# Editing a nanobody against YjbR

Target, the YjbR protein from Actinomycetes (possibly one domain of it): MPSFADVAALALELPGTEEGVRYGHRTWQVGGKVYAWERPFSKADIKRFGSTAPPSGPVLAVSVADLGEKEAVLAAGDDAFFTIPHFDGYAAVLVELDRVGTDALREALEEAWACVAPAEAVAAHLRTHRASGGGGASA

Starting nanobody: QVQLVESGGGLVQAGGSLRLSCAASGFTSPILRMAWYRQAPGKEREWVAAISILSGSPKYADSVKGRFTISRDNAKNTVYLQMNSLKPEDTAVYYCYVRSHPKYWGQGTQVTVSA

Modelled complex:
């Protein structure tokens, strides 16, 4: 099961990513734009779960490209990905780290990074990824 | 100039198959994601399937898993949607969506599944 240490390791593999802190929570950003962050529930969030128990483990937020792609992430049937009322109308999803697979987490971080990274950095990463995909096990 | 050319829609009996394609050309920024959305009469547009160019991983809405397959041909920048075991509730206009910088939508292709 991924931890925030695993999130950091995966995020820091992405070009130009820096770890930061906002409001006491770890963030991962590129060019000053945050694309992933620790998102524990506020008291208001917990109240909105009512009689349903909120997820008890660590929660990560990741950016998505728009509300249509948010819908797609939520409709894909991976129960590790969810949203809350505070995120209504906001282009991000929540990830329950105790339930997400490492491959799904890596993909979510790459997609979030690509939402905010400069187009040239994304293009360069794609070229390196394809080259690595062909022979990346040799390192 | 960016072009999305959709094809493959039509009328088919329940249980039948169709293959949609969307050929993308004229992009100056990298394509990051190709997807299919659909809109039935009187309903909101909904996501059907997507493929990320970064990961190559296909994803599907629960309603189409096991029946639909998204794939791509990197040489042609073309995405396909193989639709098998079609049901009347699959009747919709199907839209190709391509995310680069910026995002692009196709004009749509009609799929009609008769009982």
């Amino acid at each position: 099961m991924p931890s925030f240490a695993d999130v950091a390791a995966l995020a820091l593999e992405l070009p130009g990513t820096e770890e930061g802190v906002r409001y006491g929570h770890r963030t991962w950003q590129v060019g000053g734009k945050v694309y992933a962050w620790e998102r524990p529930f506020s008291k208001a969030d917990i109240k909105r779960f009512g009689s349903t128990a909120p997820p008890s483990g660590p929660v990560l937020a990741v950016s998505v490209a728009d509300l249509g792609e948010k819908e797609a992430v939520l409709a894909a049937g991976d129960d590790a990905f969810f949203t809350i009322p505070h995120f209504d109308g906001y282009a991000a999803v929540l990830v329950e780290l105790d339930r997400v697979g490492t491959d799904a987490l890596r993909e979510a971080l790459e997609e979030a990074w690509a939402c905010v990274a400069p187009a040239e950095a994304v293009a360069a990463h794609l070229r390196t990824h394809r080259a690595s995909g062909g022979g990346g096990a040799s390192a | 100039q960016v072009q999305l050319v959709e094809s493959g829609g039509g009328l088919v009996q329940a249980g039948g198959s169709l293959r949609l394609s969307c050929a993308a050309s004229g992009f100056t920024s990298p394509i990051l994601r190709m997807a299919w959305y659909r809109q039935a009469p009187g309903k909101e547009r909904e996501w059907v399937a997507a493929i990320s160019i970064l990961s190559g991983s296909p994803k599907y809405a629960d309603s189409v898993k096991g029946r639909f397959t998204i794939s791509r041909d990197n040489a042609k920048n073309t995405v396909y949607l193989q639709m098998n075991s079609l049901k009347p509730e699959d009747t919709a206009v199907y839209y190709c969506y391509v995310r680069s910088h910026p995002k692009y939508w196709g004009q749509g292709t009609q799929v009609t599944v008769s009982a």

The site is mostly helical. It includes the target's acidic D66, E69, E107, E110 and E111, and nonpolar residues such as A119, V122 and L126. Numbering is sequential along each chain, not by an antibody scheme.

All structures here are computed, so every effect on binding is a prediction, not a measurement. Each mutant is compared with the incumbent, the best design so far. Edited residues belong to the nanobody, and the residues they contact belong to the target.

## S52->R

S52 in CDR2 hydrogen-bonds to E111. Can arginine take its place?

Result: Predicted binding is greatly reduced, and no reliable pose emerges. Despite its complementary charge, arginine may be too long for this spot.

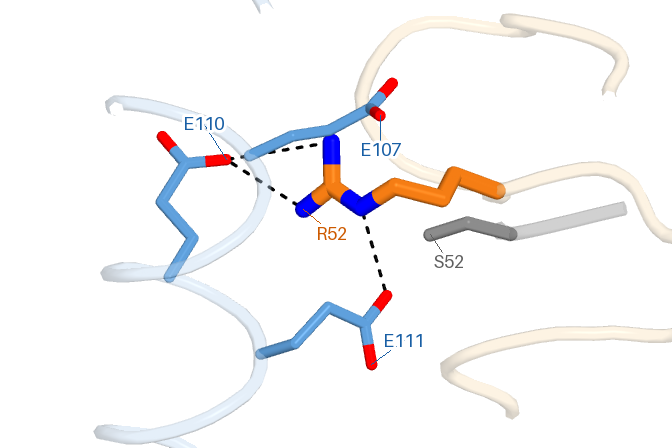
S52->R near target E107, E110 and E111, with the old side chain gray, the new one orange and target residues blue. In every panel, a dashed line is a polar contact in that particular model; only those that persist from model to model count as bonds in the text.

## Y97->F

Y97 in CDR3 hydrogen-bonds to D66 and E69 and rests against E69. Does its hydroxyl matter?

Result: Removing it is expected to hurt badly, and the model cannot place the nanobody with confidence. Phenylalanine keeps the ring, so the lost hydrogen bonds are the likely cause.

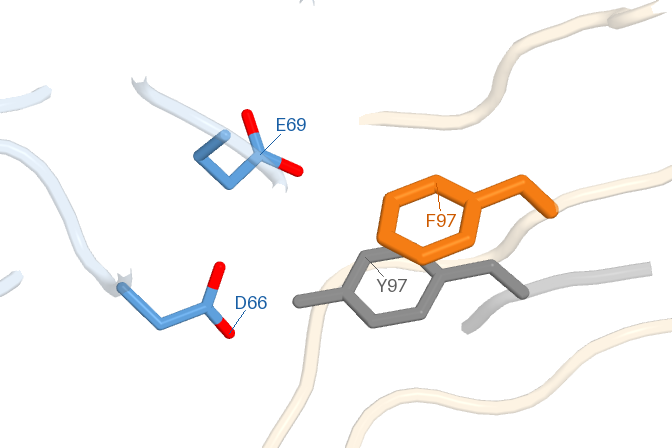
Y97->F beside target D66 and E69.

## K103->D

K103 in CDR3 lies against A65 and D66, forming a salt bridge with the latter. What does reversing its charge do?

Result: The edit is expected to reduce affinity sharply. The pose becomes uncertain, plausibly because the new aspartate repels D66.

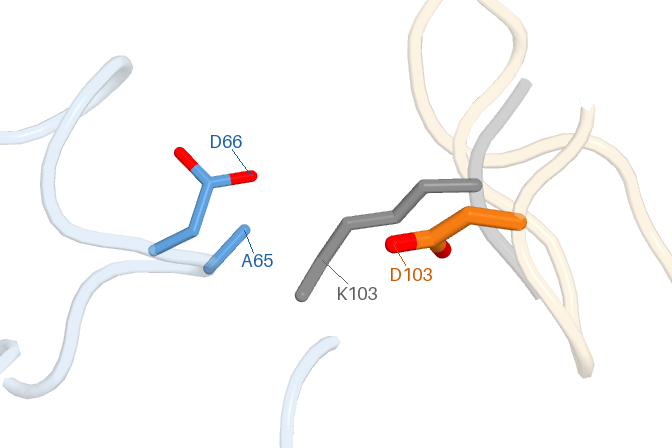
K103->D beside target A65 and D66.

## R33->E/L54->Q/Y97->L

R33 in CDR1 forms a salt bridge with E69, L54 in CDR2 touches E110 and L126, and Y97 bonds to D66 and E69. How does replacing all three fare?

Result: Predicted binding falls steeply, with no dependable pose. An acid facing E69 and the missing tyrosine hydroxyl are both suspects.

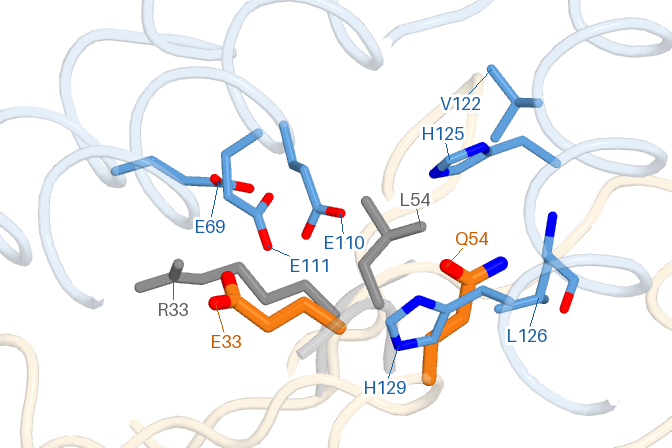
L54->Q and R33->E laid onto the earlier pose, near target E69, E110 and L126.

## L32->Y/R99->N

L32 in CDR1 touches V122. R99 in CDR3 rests on A65 and E69 and forms salt bridges with E69 and E111. Will tyrosine and asparagine serve?

Result: The pair is expected to hurt severely. Y32 touches A114 instead, and N99 hydrogen-bonds to D66. R33 gains a salt bridge with E111, while Y97 loses its bond to E69. A short, neutral side chain probably cannot link two glutamates as R99 does, though Y32 may share the blame.

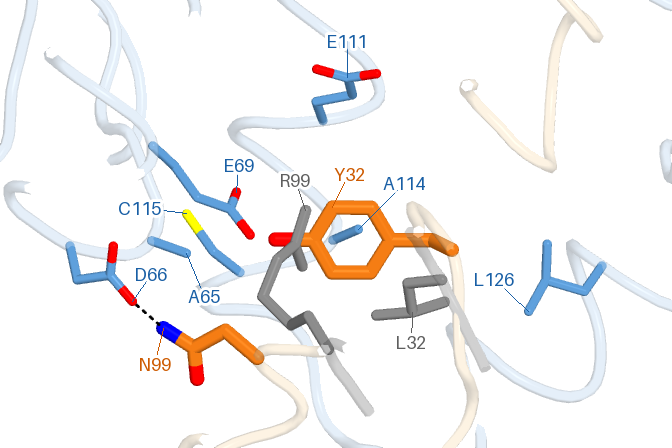
R99->N and L32->Y near target D66, E69, E111 and A114.

## Y97->E

Y97 bonds to the acids D66 and E69. Can glutamate, also polar, do that job?

Result: Predicted binding is much reduced, and no convincing pose is found. Charged glutamate cannot donate hydrogen bonds and likely repels both acids.

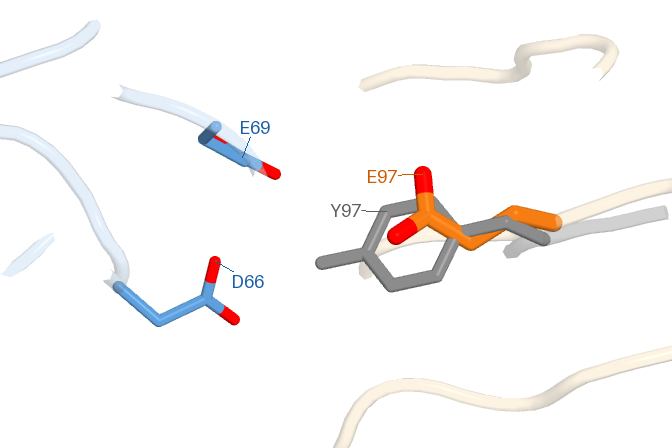
Y97->E beside target D66 and E69.

## P30->Y/I53->T/L54->H

P30 in CDR1 touches A123, I53 in CDR2 touches L126, and L54 meets E110 and L126. What happens with more polar side chains here?

Result: A large loss of affinity is expected, and the pose is unresolved. The edits may spoil the hydrophobic fit around L126, but their effects cannot be separated.

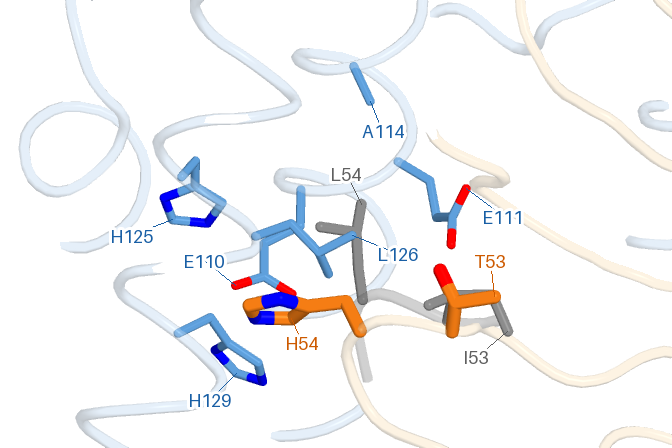
L54->H and I53->T laid onto the earlier pose, near target E110, H125 and L126.

## L54->M/S55->I/S57->N

In CDR2, L54 contacts E110 and L126, S55 sits against E107, and S57 just grazes E107. Does the loop suit these replacements?

Result: They are expected to hurt greatly, leaving no trustworthy pose. Crowding near E107 is possible, but no contacts are available to confirm it.

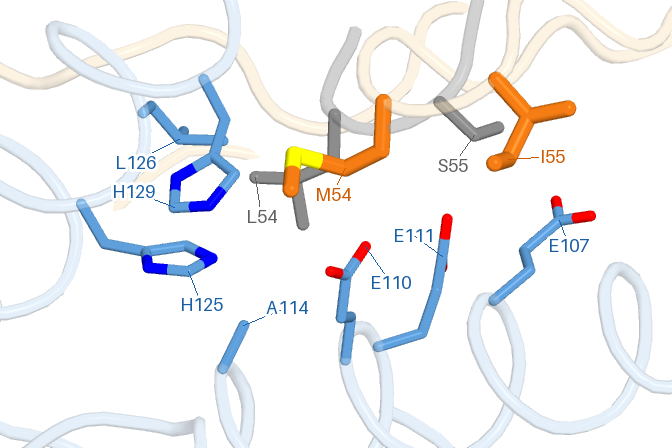
L54->M and S55->I near target E107, E110 and L126.

## S55->G

S55 rests against E107. What if its side chain goes?

Result: Predicted binding is reduced. G55 makes no lasting contact, although L54 now reaches E111. Glycine probably costs some packing and loosens the loop.

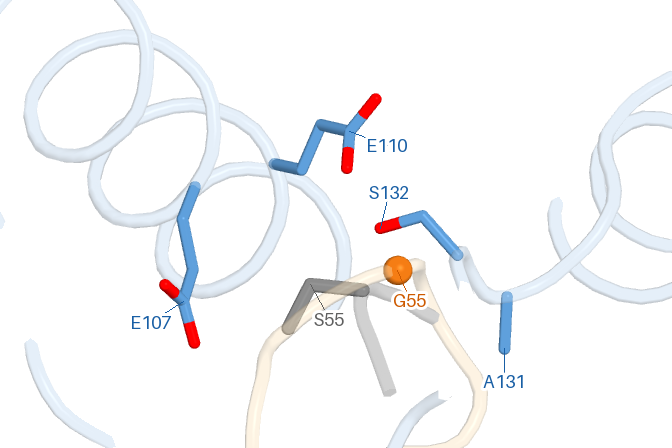
S55->G near target E107 and E110.

## K59->R/R99->A

K59 in CDR2 forms a salt bridge with E107, and R99 pairs with E69 and E111. How do arginine and alanine compare?

Result: This mutant is expected to reduce affinity drastically and has no reliable pose. K59->R keeps its charge, so losing R99 seems the likelier cause.

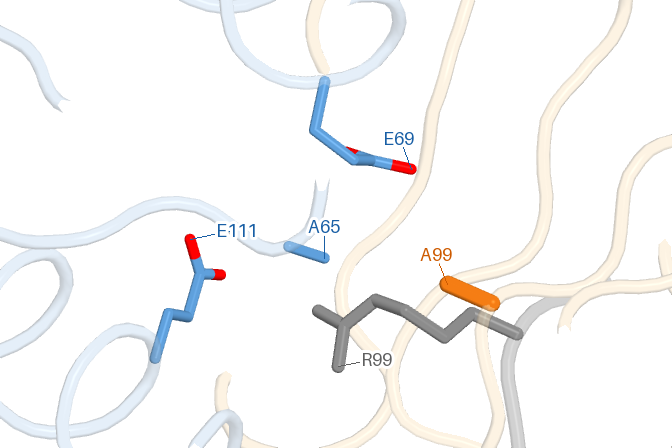
R99->A near target A65, E69 and E111.

## L54->Y/S55->N

L54 lies against E110 and L126, and S55 against E107. Do larger polar residues fit?

Result: Predicted binding drops heavily, and placement is uncertain. Added bulk may be responsible, at either position or both.

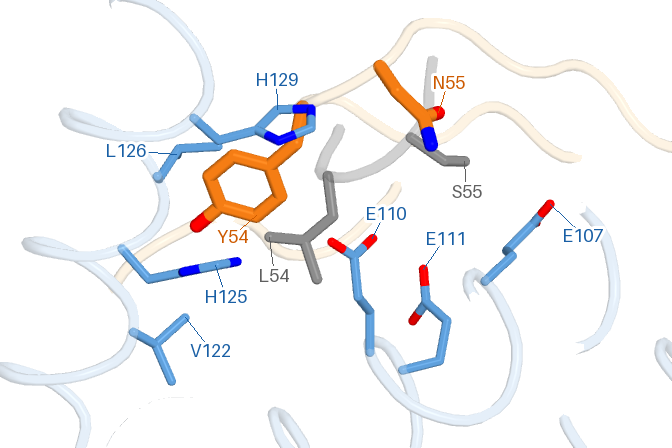
L54->Y and S55->N laid onto the earlier pose, near target E107, E110 and L126.

## S52->T/Y97->I

S52 bonds to E111, and Y97 to D66 and E69. What do branched side chains do here?

Result: The edits are expected to hurt markedly, with no credible pose. Losing the Y97 hydroxyl could explain this alone, so threonine at 52 remains unjudged.

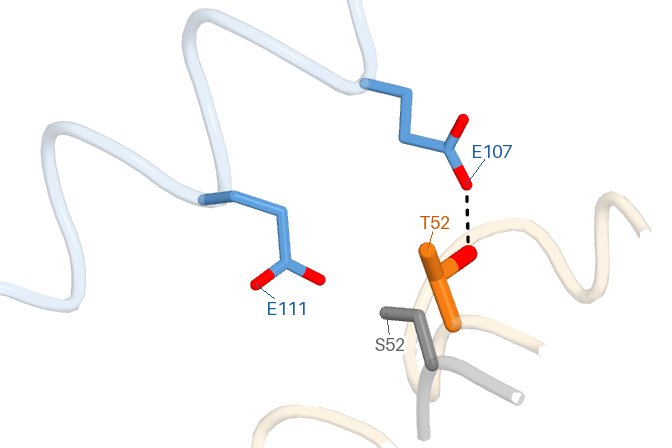
S52->T near target E107 and E111.

## H101->F

H101 in CDR3 has no lasting contact with the target. Does phenylalanine change anything?

Result: Predicted binding is improved, and this mutant becomes the incumbent. F101 settles against A119 and V122, while I53 loses contact with L126. The nonpolar ring probably covers this hydrophobic patch better than histidine.

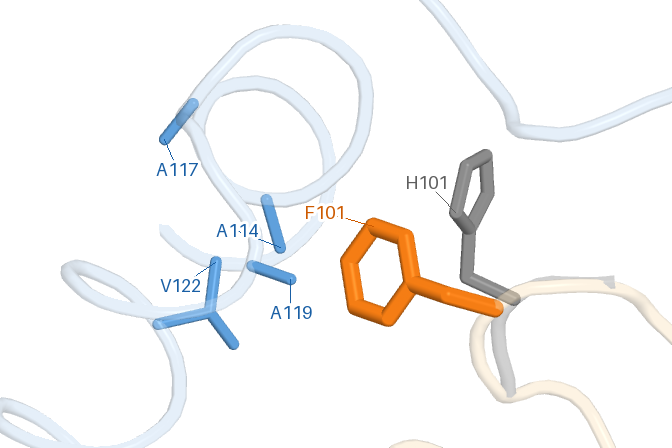
H101->F near target A119 and V122.

## R33->Y/S55->T/P58->I

R33 lies against E69 and forms a salt bridge with it, S55 touches E107, and P58 in CDR2 makes no stable contact. What is the combined effect?

Result: The trio is expected to enhance affinity and is carried forward. Y33 still rests on E69, without the salt bridge. T55 touches E107, E110 and E111, I58 makes no stable contact, and L32 reaches L126. Broader packing may explain the gain, but no single edit can be credited.

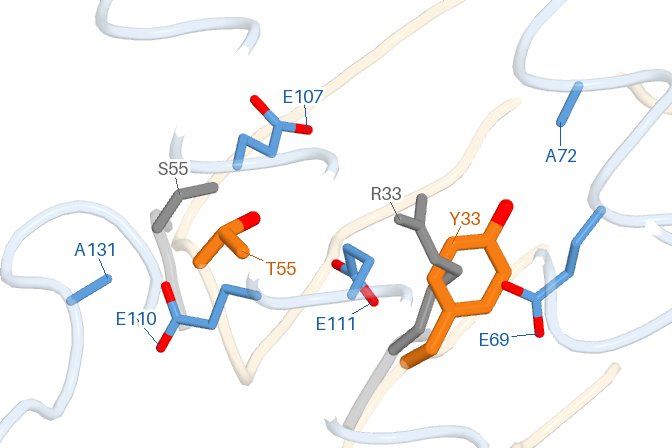
S55->T and R33->Y near target E69, E107, E110 and E111.

## P102->G/K103->P

In CDR3, P102 has no consistent contact. In the incumbent, K103 touches A65 and D66 and hydrogen-bonds to the A65 backbone. What comes of shifting the proline along?

Result: The change is expected to help, so both edits join the incumbent. G102 has no consistent contact either, and P103 only brushes D66. The contacts do not explain the gain, which may reflect loop shape. With lysine dispensable here, repulsion looks the better explanation for K103->D.

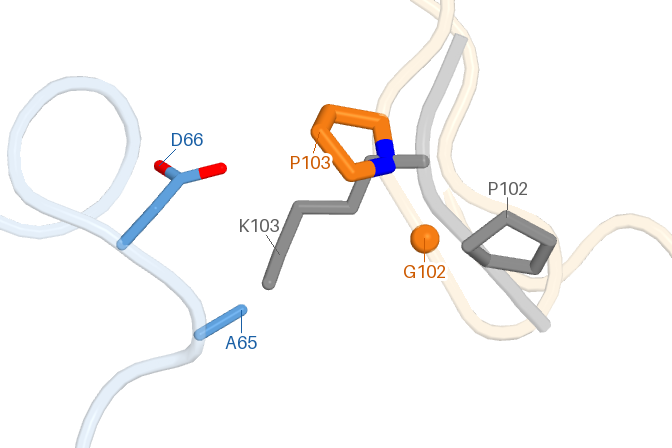
K103->P and P102->G near target A65 and D66.

## I31->L/Y33->N/S57->H

I31 in CDR1 grazes L126, Y33 rests on E69, and S57 now hydrogen-bonds to E107. How does this set fare?

Result: Predicted binding is far weaker, and the pose is undetermined. Asparagine may be too short to cover E69, or histidine too bulky beside E107.

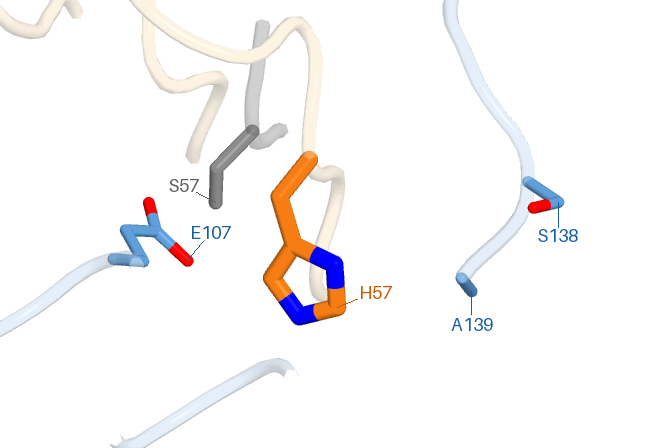
S57->H near target E107, S138 and A139.

## T55->S/G102->E

T55 touches E107, E110 and E111, while G102 has no steady partner. What do serine and glutamate bring?

Result: Predicted binding is essentially unchanged, and the incumbent stays. S55 touches E107 and hydrogen-bonds to E111, R99 loses its salt bridge with E111, and E102 finds no partner. The new bond may offset the losses.

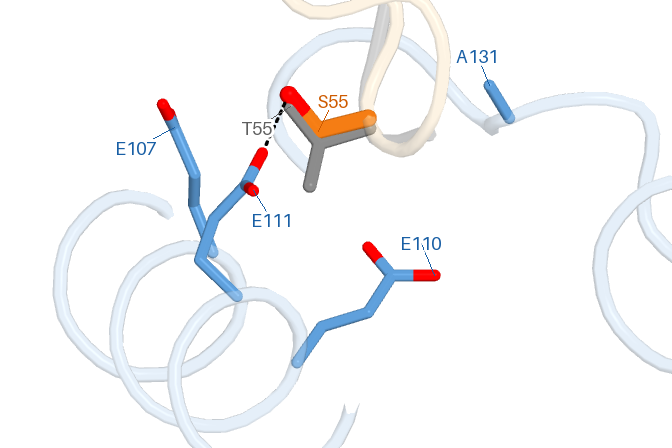
T55->S near target E107, E110 and E111.

## F101->L/G102->E

F101 covers A119 and V122, and G102 makes no lasting contact. Does the pair's replacement matter?

Result: The edits are expected to make little difference and are not kept. L101 touches only A119, and E102 again has no partner. T55 gains a hydrogen bond to E111 as R99 loses its salt bridge there. A nonpolar side chain at 101 may suffice without a ring.

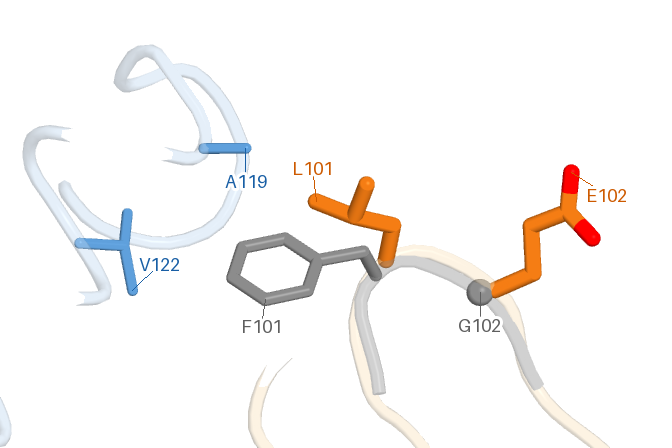
F101->L and G102->E near target A119 and V122.

## What this target wants

The best design carries R33->Y/S55->T/P58->I/H101->F/P102->G/K103->P. Its predicted binding is greatly improved over the start, and its interface is modeled with confidence.

Final nanobody: QVQLVESGGGLVQAGGSLRLSCAASGFTSPILYMAWYRQAPGKEREWVAAISILTGSIKYADSVKGRFTISRDNAKNTVYLQMNSLKPEDTAVYYCYVRSFGPYWGQGTQVTVSA

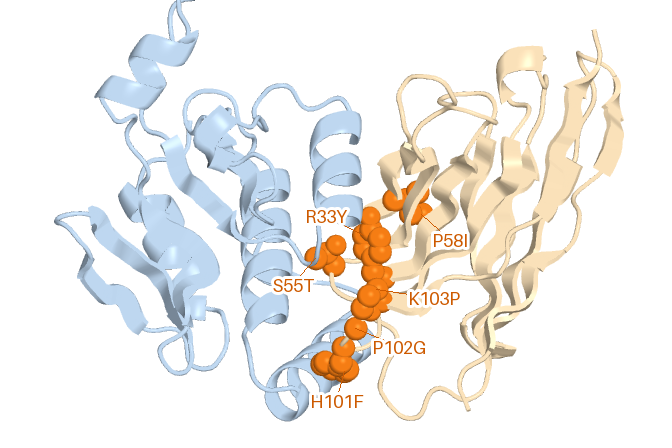
The final complex, with the target pale blue, the nanobody pale orange and side chains that differ from the start as orange spheres.

The predictions favor hydrogen-bond donors and well-placed positive charges against the target's acids. The clearest case is the nanobody's Y97, whose hydroxyl serves D66 and E69. R99 pairs with E69 and E111, and K59 with E107. Small hydroxyl residues at 52, 55 and 57 suit E107, E110 and E111, while tyrosine at 33 can lie against E69 without a charge.

They also favor nonpolar cover: phenylalanine or leucine at 101 by A119, and the nanobody's P30, L32 and I53 on V122, A123 and L126. Framework residues Y37 and W47, never edited, contact the helix running from G68 to A76.

The predictions argue against replacing Y97, acid at 103, arginine at 52 and glycine at 55. Replacing R99 or L54 also looks risky, though both were changed only alongside other edits.